# Mutating an antibody Fv against AlpA

The target was the putative DNA-binding transcriptional regulator AlpA from Micromonosporaceae.

Target sequence: MESSTFRLMGVHEIRIRIGGLSRQQAYLLVNRPDFPEPVAVLAQGKVWLVDEVEAWLTTRQSSEEGDLRPP

Starting Fv, with heavy (HC) and light (LC) chains each numbered sequentially: VH: QVQLVQSGAEVKKPGASVKVSCKGSGYNFTDVDIHWVRQAPGQRLEWIGEIDPEDGETYYNQKFKGRVTLTVDISASTAYMELSSLRSEDTAVYYCARGLDPQSSYDDKEVWGQGTLVTVSS VL: DVVMTQSPLSLPVTPGEPASISCRSSQSLVNIFGINNLNWYLQKPGQSPQLLIYGASIRASGVPDRFSGSGSGTDFTLKISRVEAEDVGVYYCMQFGRTPSTFGQGTKVEIK

A model of the two together, with the target as the first chain:
Amino acid sequence: MESSTFRLMGVHEIRIRIGGLSRQQAYLLVNRPDFPEPVAVLAQGKVWLVDEVEAWLTTRQSSEEGDLRPP
Amino acid sequence: QVQLVQSGAEVKKPGASVKVSCKGSGYNFTDVDIHWVRQAPGQRLEWIGEIDPEDGETYYNQKFKGRVTLTVDISASTAYMELSSLRSEDTAVYYCARGLDPQSSYDDKEVWGQGTLVTVSS
Amino acid sequence: DVVMTQSPLSLPVTPGEPASISCRSSQSLVNIFGINNLNWYLQKPGQSPQLLIYGASIRASGVPDRFSGSGSGTDFTLKISRVEAEDVGVYYCMQFGRTPSTFGQGTKVEIK
């Protein structure tokens, strides 16, 4: 039996990765039609592959104006 | 079922403090921010601040100039809003609300507490 | 603070007729991901506010499809295709793109 490790992230990890993203803004982001599909939907919530989220972010440029919620 | 239940009405004199509680049930308390909003009689809704129950991080409306403190007691699934140096214009209904939970696997709903009337009169 | 301006402030309607409420923000509410940081709420008489529309255009769970939201950036509209008696109350738009979050003045919808 071979074990494999997937790099996974939930909404908390996505908010940290992007920085300054409120939970309201995260809710809207992860439900965009073009955002990666979750790899799993658990009773505890949605889970994504890190590589897919990073690829999505790479295709989109972040603004330094920070439309994200300032602290 | 998701529910937020707030503490009862308060009558205060100017200069006093009030602490309103907001007990959450039916969901994982640390997954969703708690927002505090007030409504003075006949006025629009006014955002006071929010707290992330997971780590206690807070954001405040600077209008209150440090008079507001938001805290949580995770073990009691309860959020608190304390407003100090009360003025008559602080007379309002104070609401807590939990936002939409981005980690939920269900059709989620934003839920508001029933409101707490705080009356400040001399 | 971002100023939210609603129009009209009072909206008497006949049941079965459409209603439309405008909300304008003093700053753009759309972010680089195309998300509009704008919600609509209804506060029925004697009740806590309830979320109707989030992200400018998405109906919250349990909200009838006669409610729809549109707009982007600074100009937003809430429409009720056929007003029912249960729709009376005060409607608020709210932005959450900038701290502090701010609400419009409210639009009182009532049966005439």

All structures and outcomes here were computed, not measured in an experiment.

## The antibody loops and the target's tail

The first variant changed HC Y to E at position 59 and LC N to R at position 31. HC Y59 had rested against target R69 and P71, while LC N31 had no stable partner. The predicted outcome was a wash against the parent sequence, meaning the best design so far, so neither mutation was kept. HC E59 lost the packing, LC R31 only grazed the target, and LC N37 gained a hydrogen bond to target Q25, perhaps offsetting the loss.

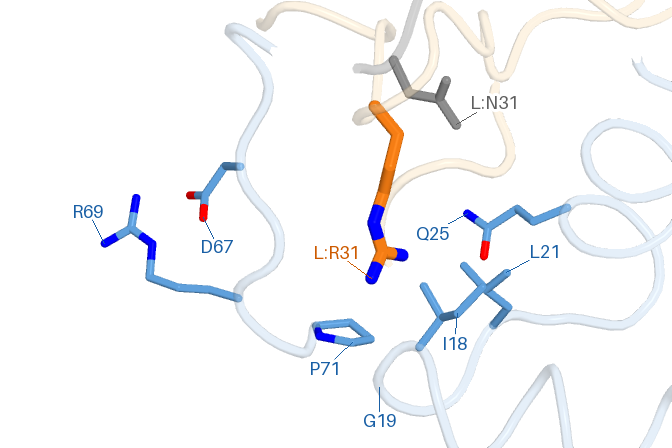
LC N to R at position 31, with the old side chain gray, the new one orange, and target residues including I18, Q25 and D67 blue. Dashes in these pictures mark polar contacts in a single prediction; the description keeps to bonds found in a majority of the models.

Next came HC T to S at position 30 and LC I to R at position 32. The threonine's backbone had hydrogen-bonded to target R23, and the isoleucine had brushed target R60, S62 and D67. Binding was expected to be neither stronger nor weaker, and the parent sequence stood. LC R32 settled against target E65 and G66, but HC S30 lost the hydrogen bond, possibly an even trade.

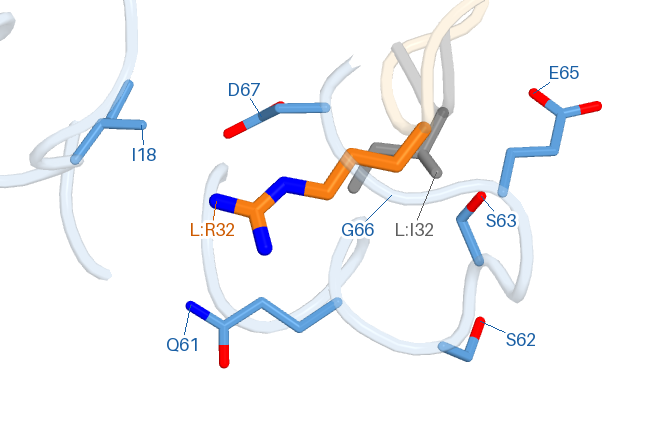
LC I to R at position 32, with target E65, G66 and D67.

LC I to R at position 32 was then paired with HC Q to N at position 103, where glutamine had lain against target V11. Predicted affinity was higher, and this variant became the parent sequence. HC N103 kept the V11 contact, reached target G45 and hydrogen-bonded to the backbone of target K46. LC R32 formed a salt bridge with target D67, and HC D108 met target Y27. The shorter amide may have fitted the target backbone better while arginine complemented the acidic tail, but neither mutation was tested alone.

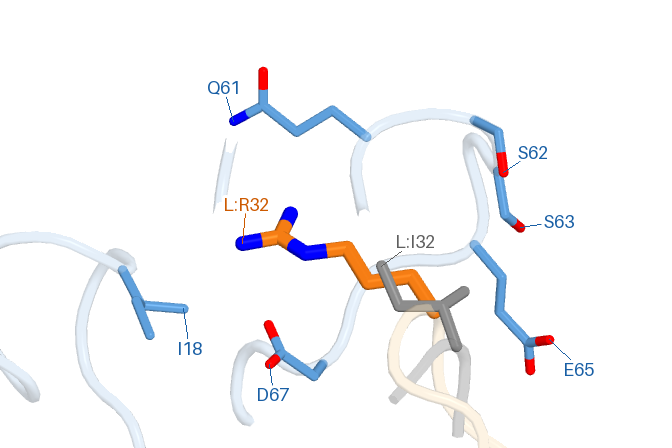
LC I to R at position 32, with target S62, E65 and D67.

## CDR-H3 and the light-chain loops

HC L to K at position 100 replaced a leucine lying against target Y27, and LC G to A at position 97 replaced a glycine grazing target Q25. The variant was predicted to bind about as tightly as the parent sequence and was set aside. Both contacts persisted, although HC D108 stopped packing against target Y27. Lysine's hydrocarbon stem probably stood in for leucine.

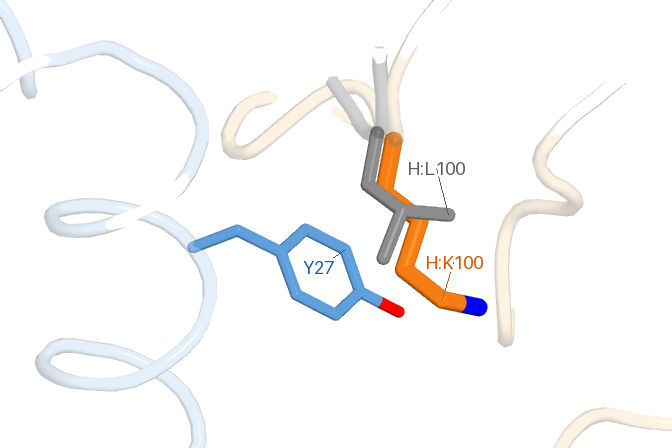
HC L to K at position 100, beside target Y27.

Another variant combined LC G to A at position 97 with LC G to N at position 34, which had lacked a lasting contact. Modelled affinity held steady, and neither was adopted. LC N34 only skimmed target R32 and R60, and LC A97 target Q25, apparently too lightly to matter.

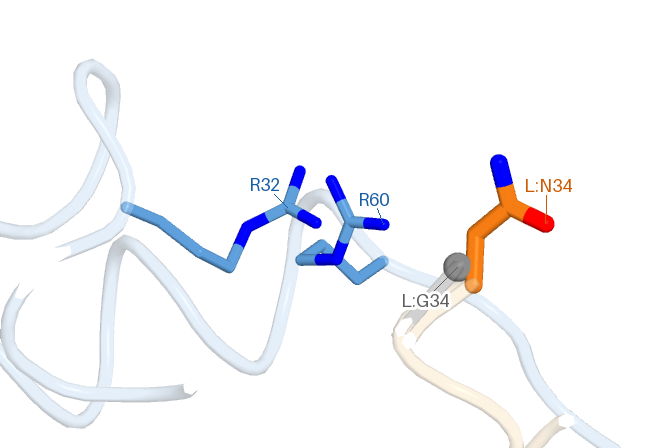
LC G to N at position 34, near target R32 and R60.

HC L to K at position 100, beside target Y27, was also tried alone. Binding was predicted to be comparable, so leucine stayed. Lysine again lay against the ring, while HC P102 lost its packing with target R23 and HC Y106 its backbone hydrogen bond to target Y27. The added charge seemed to offer no net benefit.

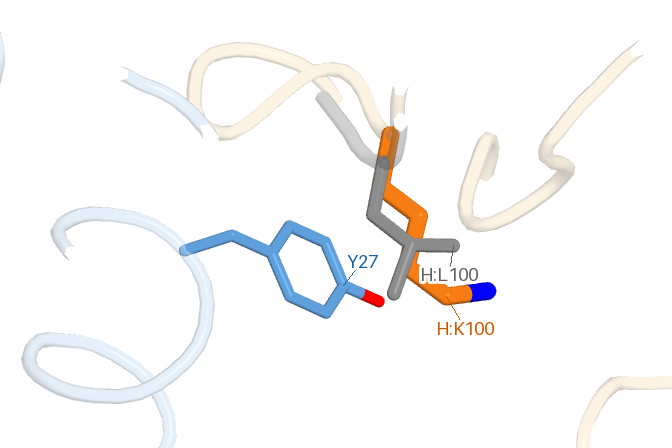
HC L to K at position 100, with target Y27.

HC S to A at position 105 altered a residue whose backbone had hydrogen-bonded to target Y27, and LC N to D at position 31 altered one with no firm contact. The computed result was a wash, and both were dropped. Contacts with target Y27 and K46 thinned, and LC D31 found no partner. New hydrogen bonds from LC R32 to the target G19 backbone and from LC N37 to target Q25 may have compensated.

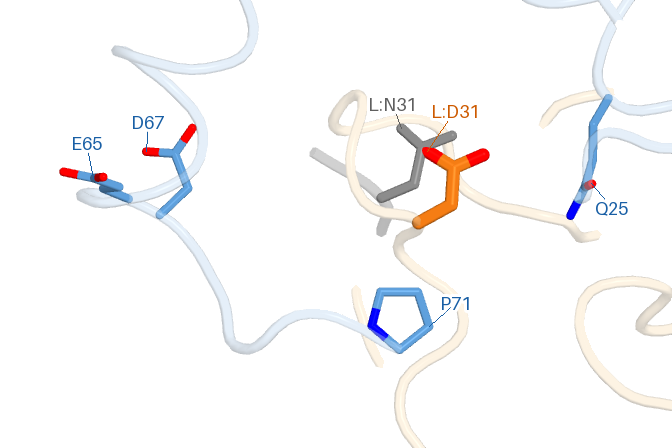
LC N to D at position 31, with target Q25, E65 and D67.

## The target helix from R23 to L28

LC F to Y at position 96 added a hydroxyl to a ring nestled against target Q24, Q25 and L28. The mutation was expected to weaken binding, and phenylalanine was retained. Tyrosine lost the L28 contact, and LC I35 came away from target R32. The polar hydroxyl probably fitted poorly here and shifted the ring.

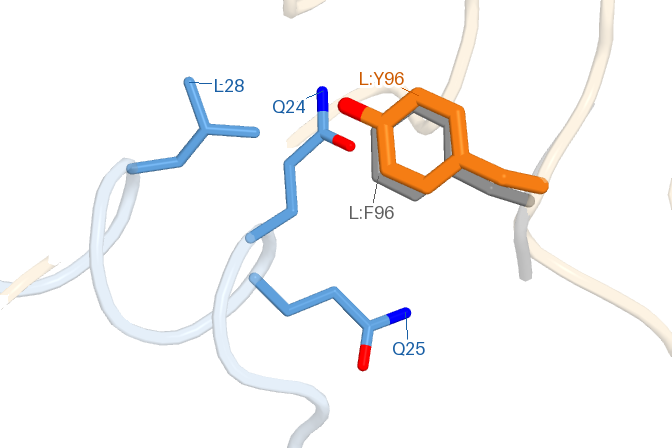
LC F to Y at position 96, with target Q24, Q25 and L28.

The next variant changed HC D to G at position 31 and LC N to Y at position 37. The aspartate's backbone had hydrogen-bonded to target R23, and the asparagine had only brushed target Q25 and L28. Predicted affinity was far higher, and both mutations entered the parent sequence.

HC G31 kept the backbone bond, which needed no side chain, while LC Y37 packed against target Q25 and L28. Hydrogen bonds appeared from HC H35 to target Q24 and from the LC F96 backbone to target Q25, although LC R32 drew near the like-charged target R17. The aromatic ring plausibly filled space that asparagine had left open, but its share could not be separated from glycine's.

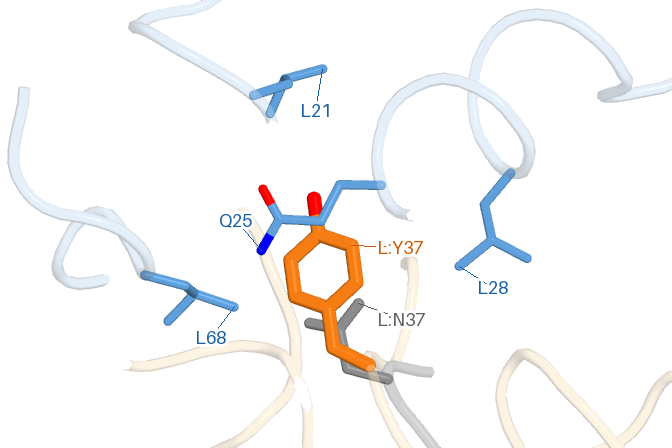
LC N to Y at position 37, with target L21, Q25, L28 and L68.

HC V to A at position 32 trimmed a residue in faint contact with target R23. This variant was predicted to bind more tightly and became the parent sequence. Alanine's contact was just as faint, and HC G31 lost its backbone bond to target R23, so the contacts did not explain the gain.

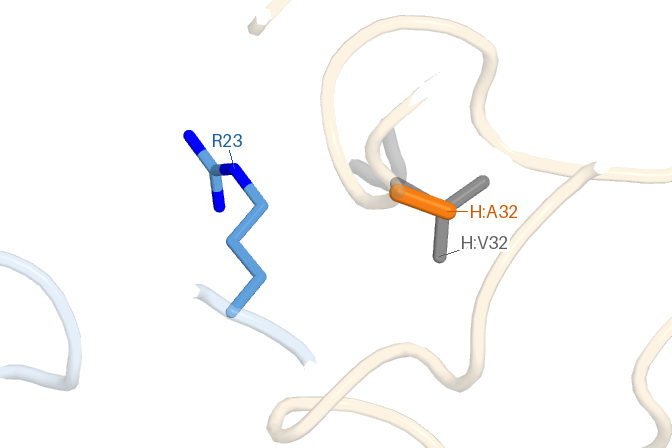
HC V to A at position 32, near target R23.

## CDR-L3 and the surrounding loops

LC G to D at position 97 replaced a glycine that by now shared a main-chain hydrogen bond with target R69. Computed affinity held steady, and glycine stayed. Aspartate lost that bond and merely grazed target Q25, perhaps balanced by a new hydrogen bond from the LC F33 backbone to target R60.

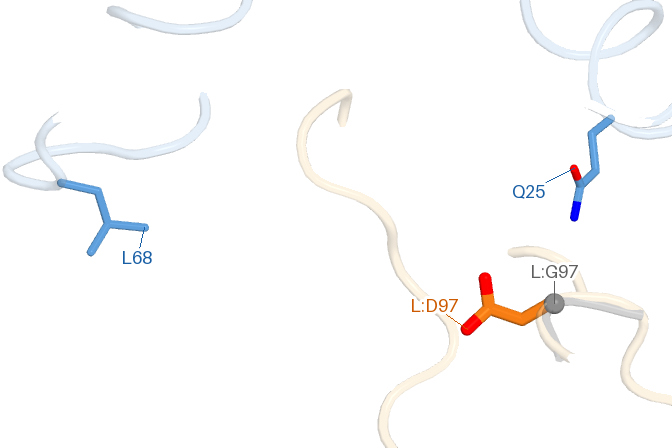
LC G to D at position 97, with target Q25 and L68.

LC G to A at position 97 was then joined by LC R to K at position 98, where arginine had leaned on target L68. Predicted binding was comparable, and the parent sequence was unchanged. The mutated positions lost their contacts with target R69 and L68, while HC G31 regained its bond to target R23. These tail contacts seemed dispensable.

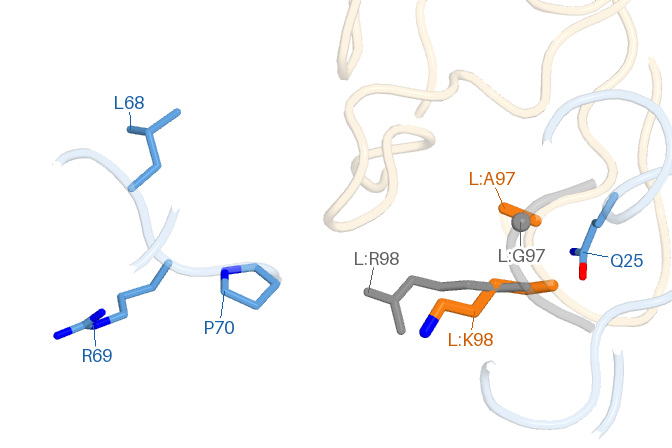
LC G to A at position 97 and R to K at position 98, with target Q25, L68 and R69.

Another pair was LC Y to L at position 37 and LC G to L at position 97. Tyrosine had covered target Q25, L28 and L68, and glycine had bonded to target R69. The predicted outcome was a loss, and both were discarded. LC L37 held only target Q25, LC L97 had no stable contact, and LC F96 lost its hydrogen bond to target Q25. Leucine probably could not span the ring's surface, though bulk at LC position 97 may also have hurt.

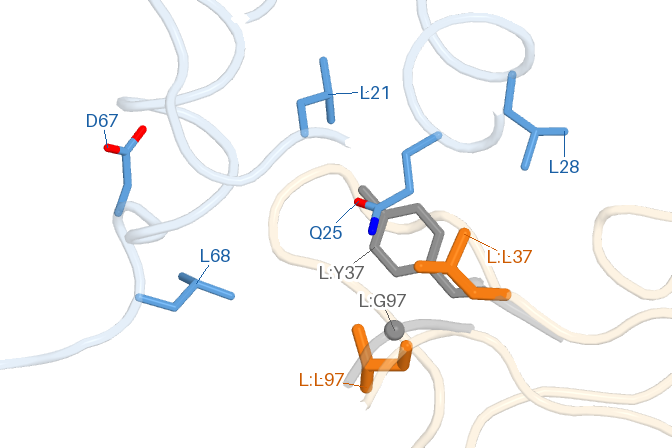
LC Y to L at position 37 and G to L at position 97, with target Q25, L28 and L68.

LC G to A at position 97 was next made alone, again replacing the glycine bonded to target R69. Binding was expected to be neither stronger nor weaker, and alanine was not kept. It gave up the bond for a light touch on target Q25, suggesting that the bond contributed little.

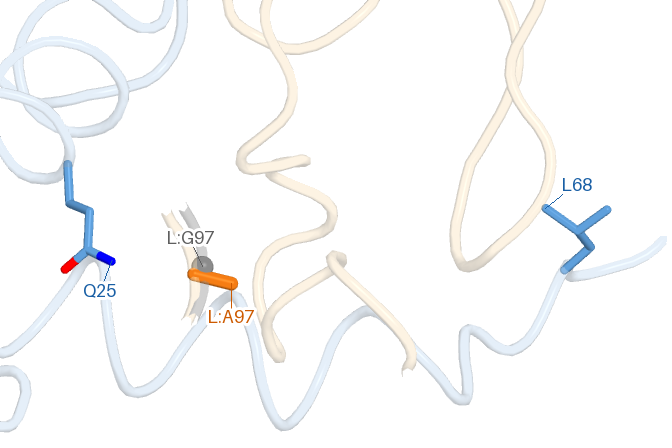
LC G to A at position 97, with target Q25 and L68.

LC I to L at position 58 reshaped a CDR-L2 residue that had scarcely reached target L28. Predicted affinity was similar, so isoleucine remained. Leucine made the same marginal contact, where branching presumably mattered little.

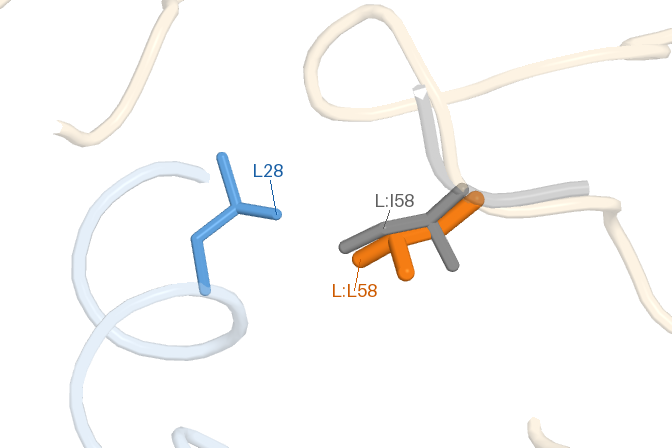
LC I to L at position 58, near target L28.

HC D to F at position 101, where aspartate had skimmed target Y27, accompanied LC Y to L at position 37, which removed the ring lying over target Q25, L28 and L68. The variant was predicted to bind far less tightly and was rejected. LC L37 again held only target Q25, and HC F101 added no packing. HC H35 and HC S104 lost hydrogen bonds to target Q24 and K46 respectively, and HC P102 left target A26. A disturbed CDR-H3 may have compounded the loss of tyrosine.

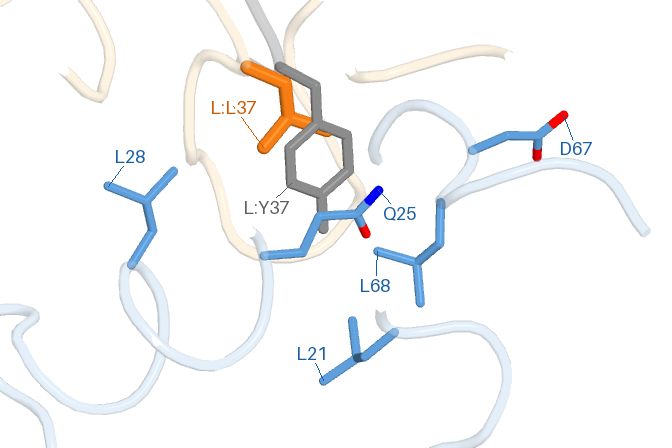
LC Y to L at position 37, with target Q25, L28 and L68.

LC T to Y at position 99 enlarged a residue that had lightly touched target R69. Modelled affinity held steady, and threonine stayed. Tyrosine only brushed target S22 and R69, probably burying little surface.

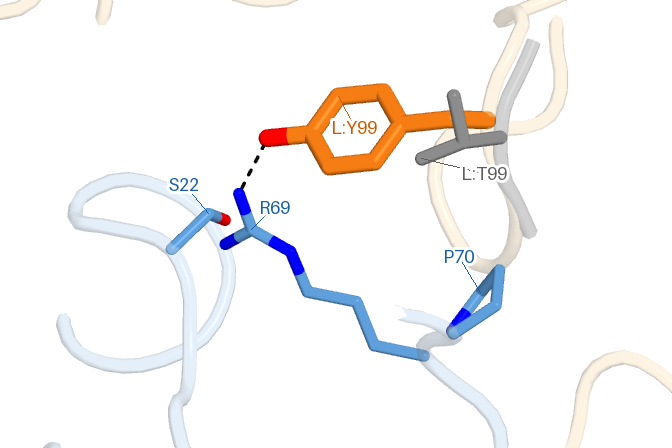
LC T to Y at position 99, with target S22, R69 and P70.

## The interface as a whole

The best design was predicted to bind far better than the start, with a confidently modelled interface. Its HC carried D to G at position 31, V to A at position 32 and Q to N at position 103. Its LC carried I to R at position 32 and N to Y at position 37.

Final sequence: VH: QVQLVQSGAEVKKPGASVKVSCKGSGYNFTGADIHWVRQAPGQRLEWIGEIDPEDGETYYNQKFKGRVTLTVDISASTAYMELSSLRSEDTAVYYCARGLDPNSSYDDKEVWGQGTLVTVSS VL: DVVMTQSPLSLPVTPGEPASISCRSSQSLVNRFGINYLNWYLQKPGQSPQLLIYGASIRASGVPDRFSGSGSGTDFTLKISRVEAEDVGVYYCMQFGRTPSTFGQGTKVEIK

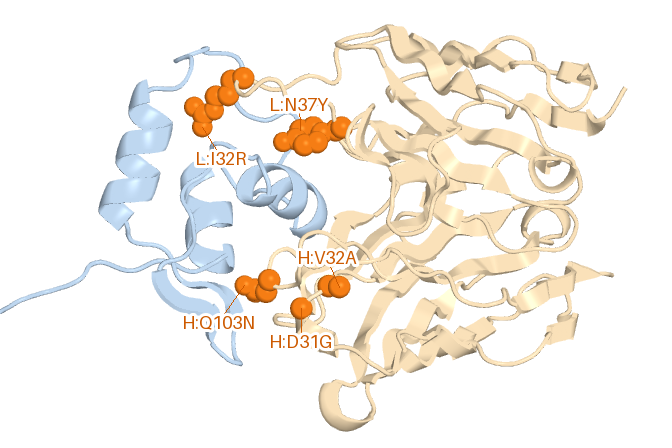
The final complex, with the target pale blue, the binder pale orange and the mutated side chains as orange spheres.

The predictions favored aromatic rings against target Q25 and L28, supplied by LC Y37 and LC F96. They also favored small residues at HC positions 31 and 32, a short amide at HC position 103 and arginine at LC position 32, although of the retained mutations only HC A32 was tested alone.

Several untested positions also carried the modelled interface. Acidic HC D33, E50, D52 and E54 paired with the target's R15, R23 and R69. Nonpolar LC F33 and I35 covered the patch around target L29 and W56, while HC P102 and LC Y54 met target Y27. HC position 100 accepted either leucine or lysine against that ring.

The predictions argued against a hydroxyl on the ring at LC position 96, and against leucine at LC position 37, at least alongside bulky replacements at LC position 97 or HC position 101. Mutations at LC positions 58 and 97 to 99 offered no predicted gain.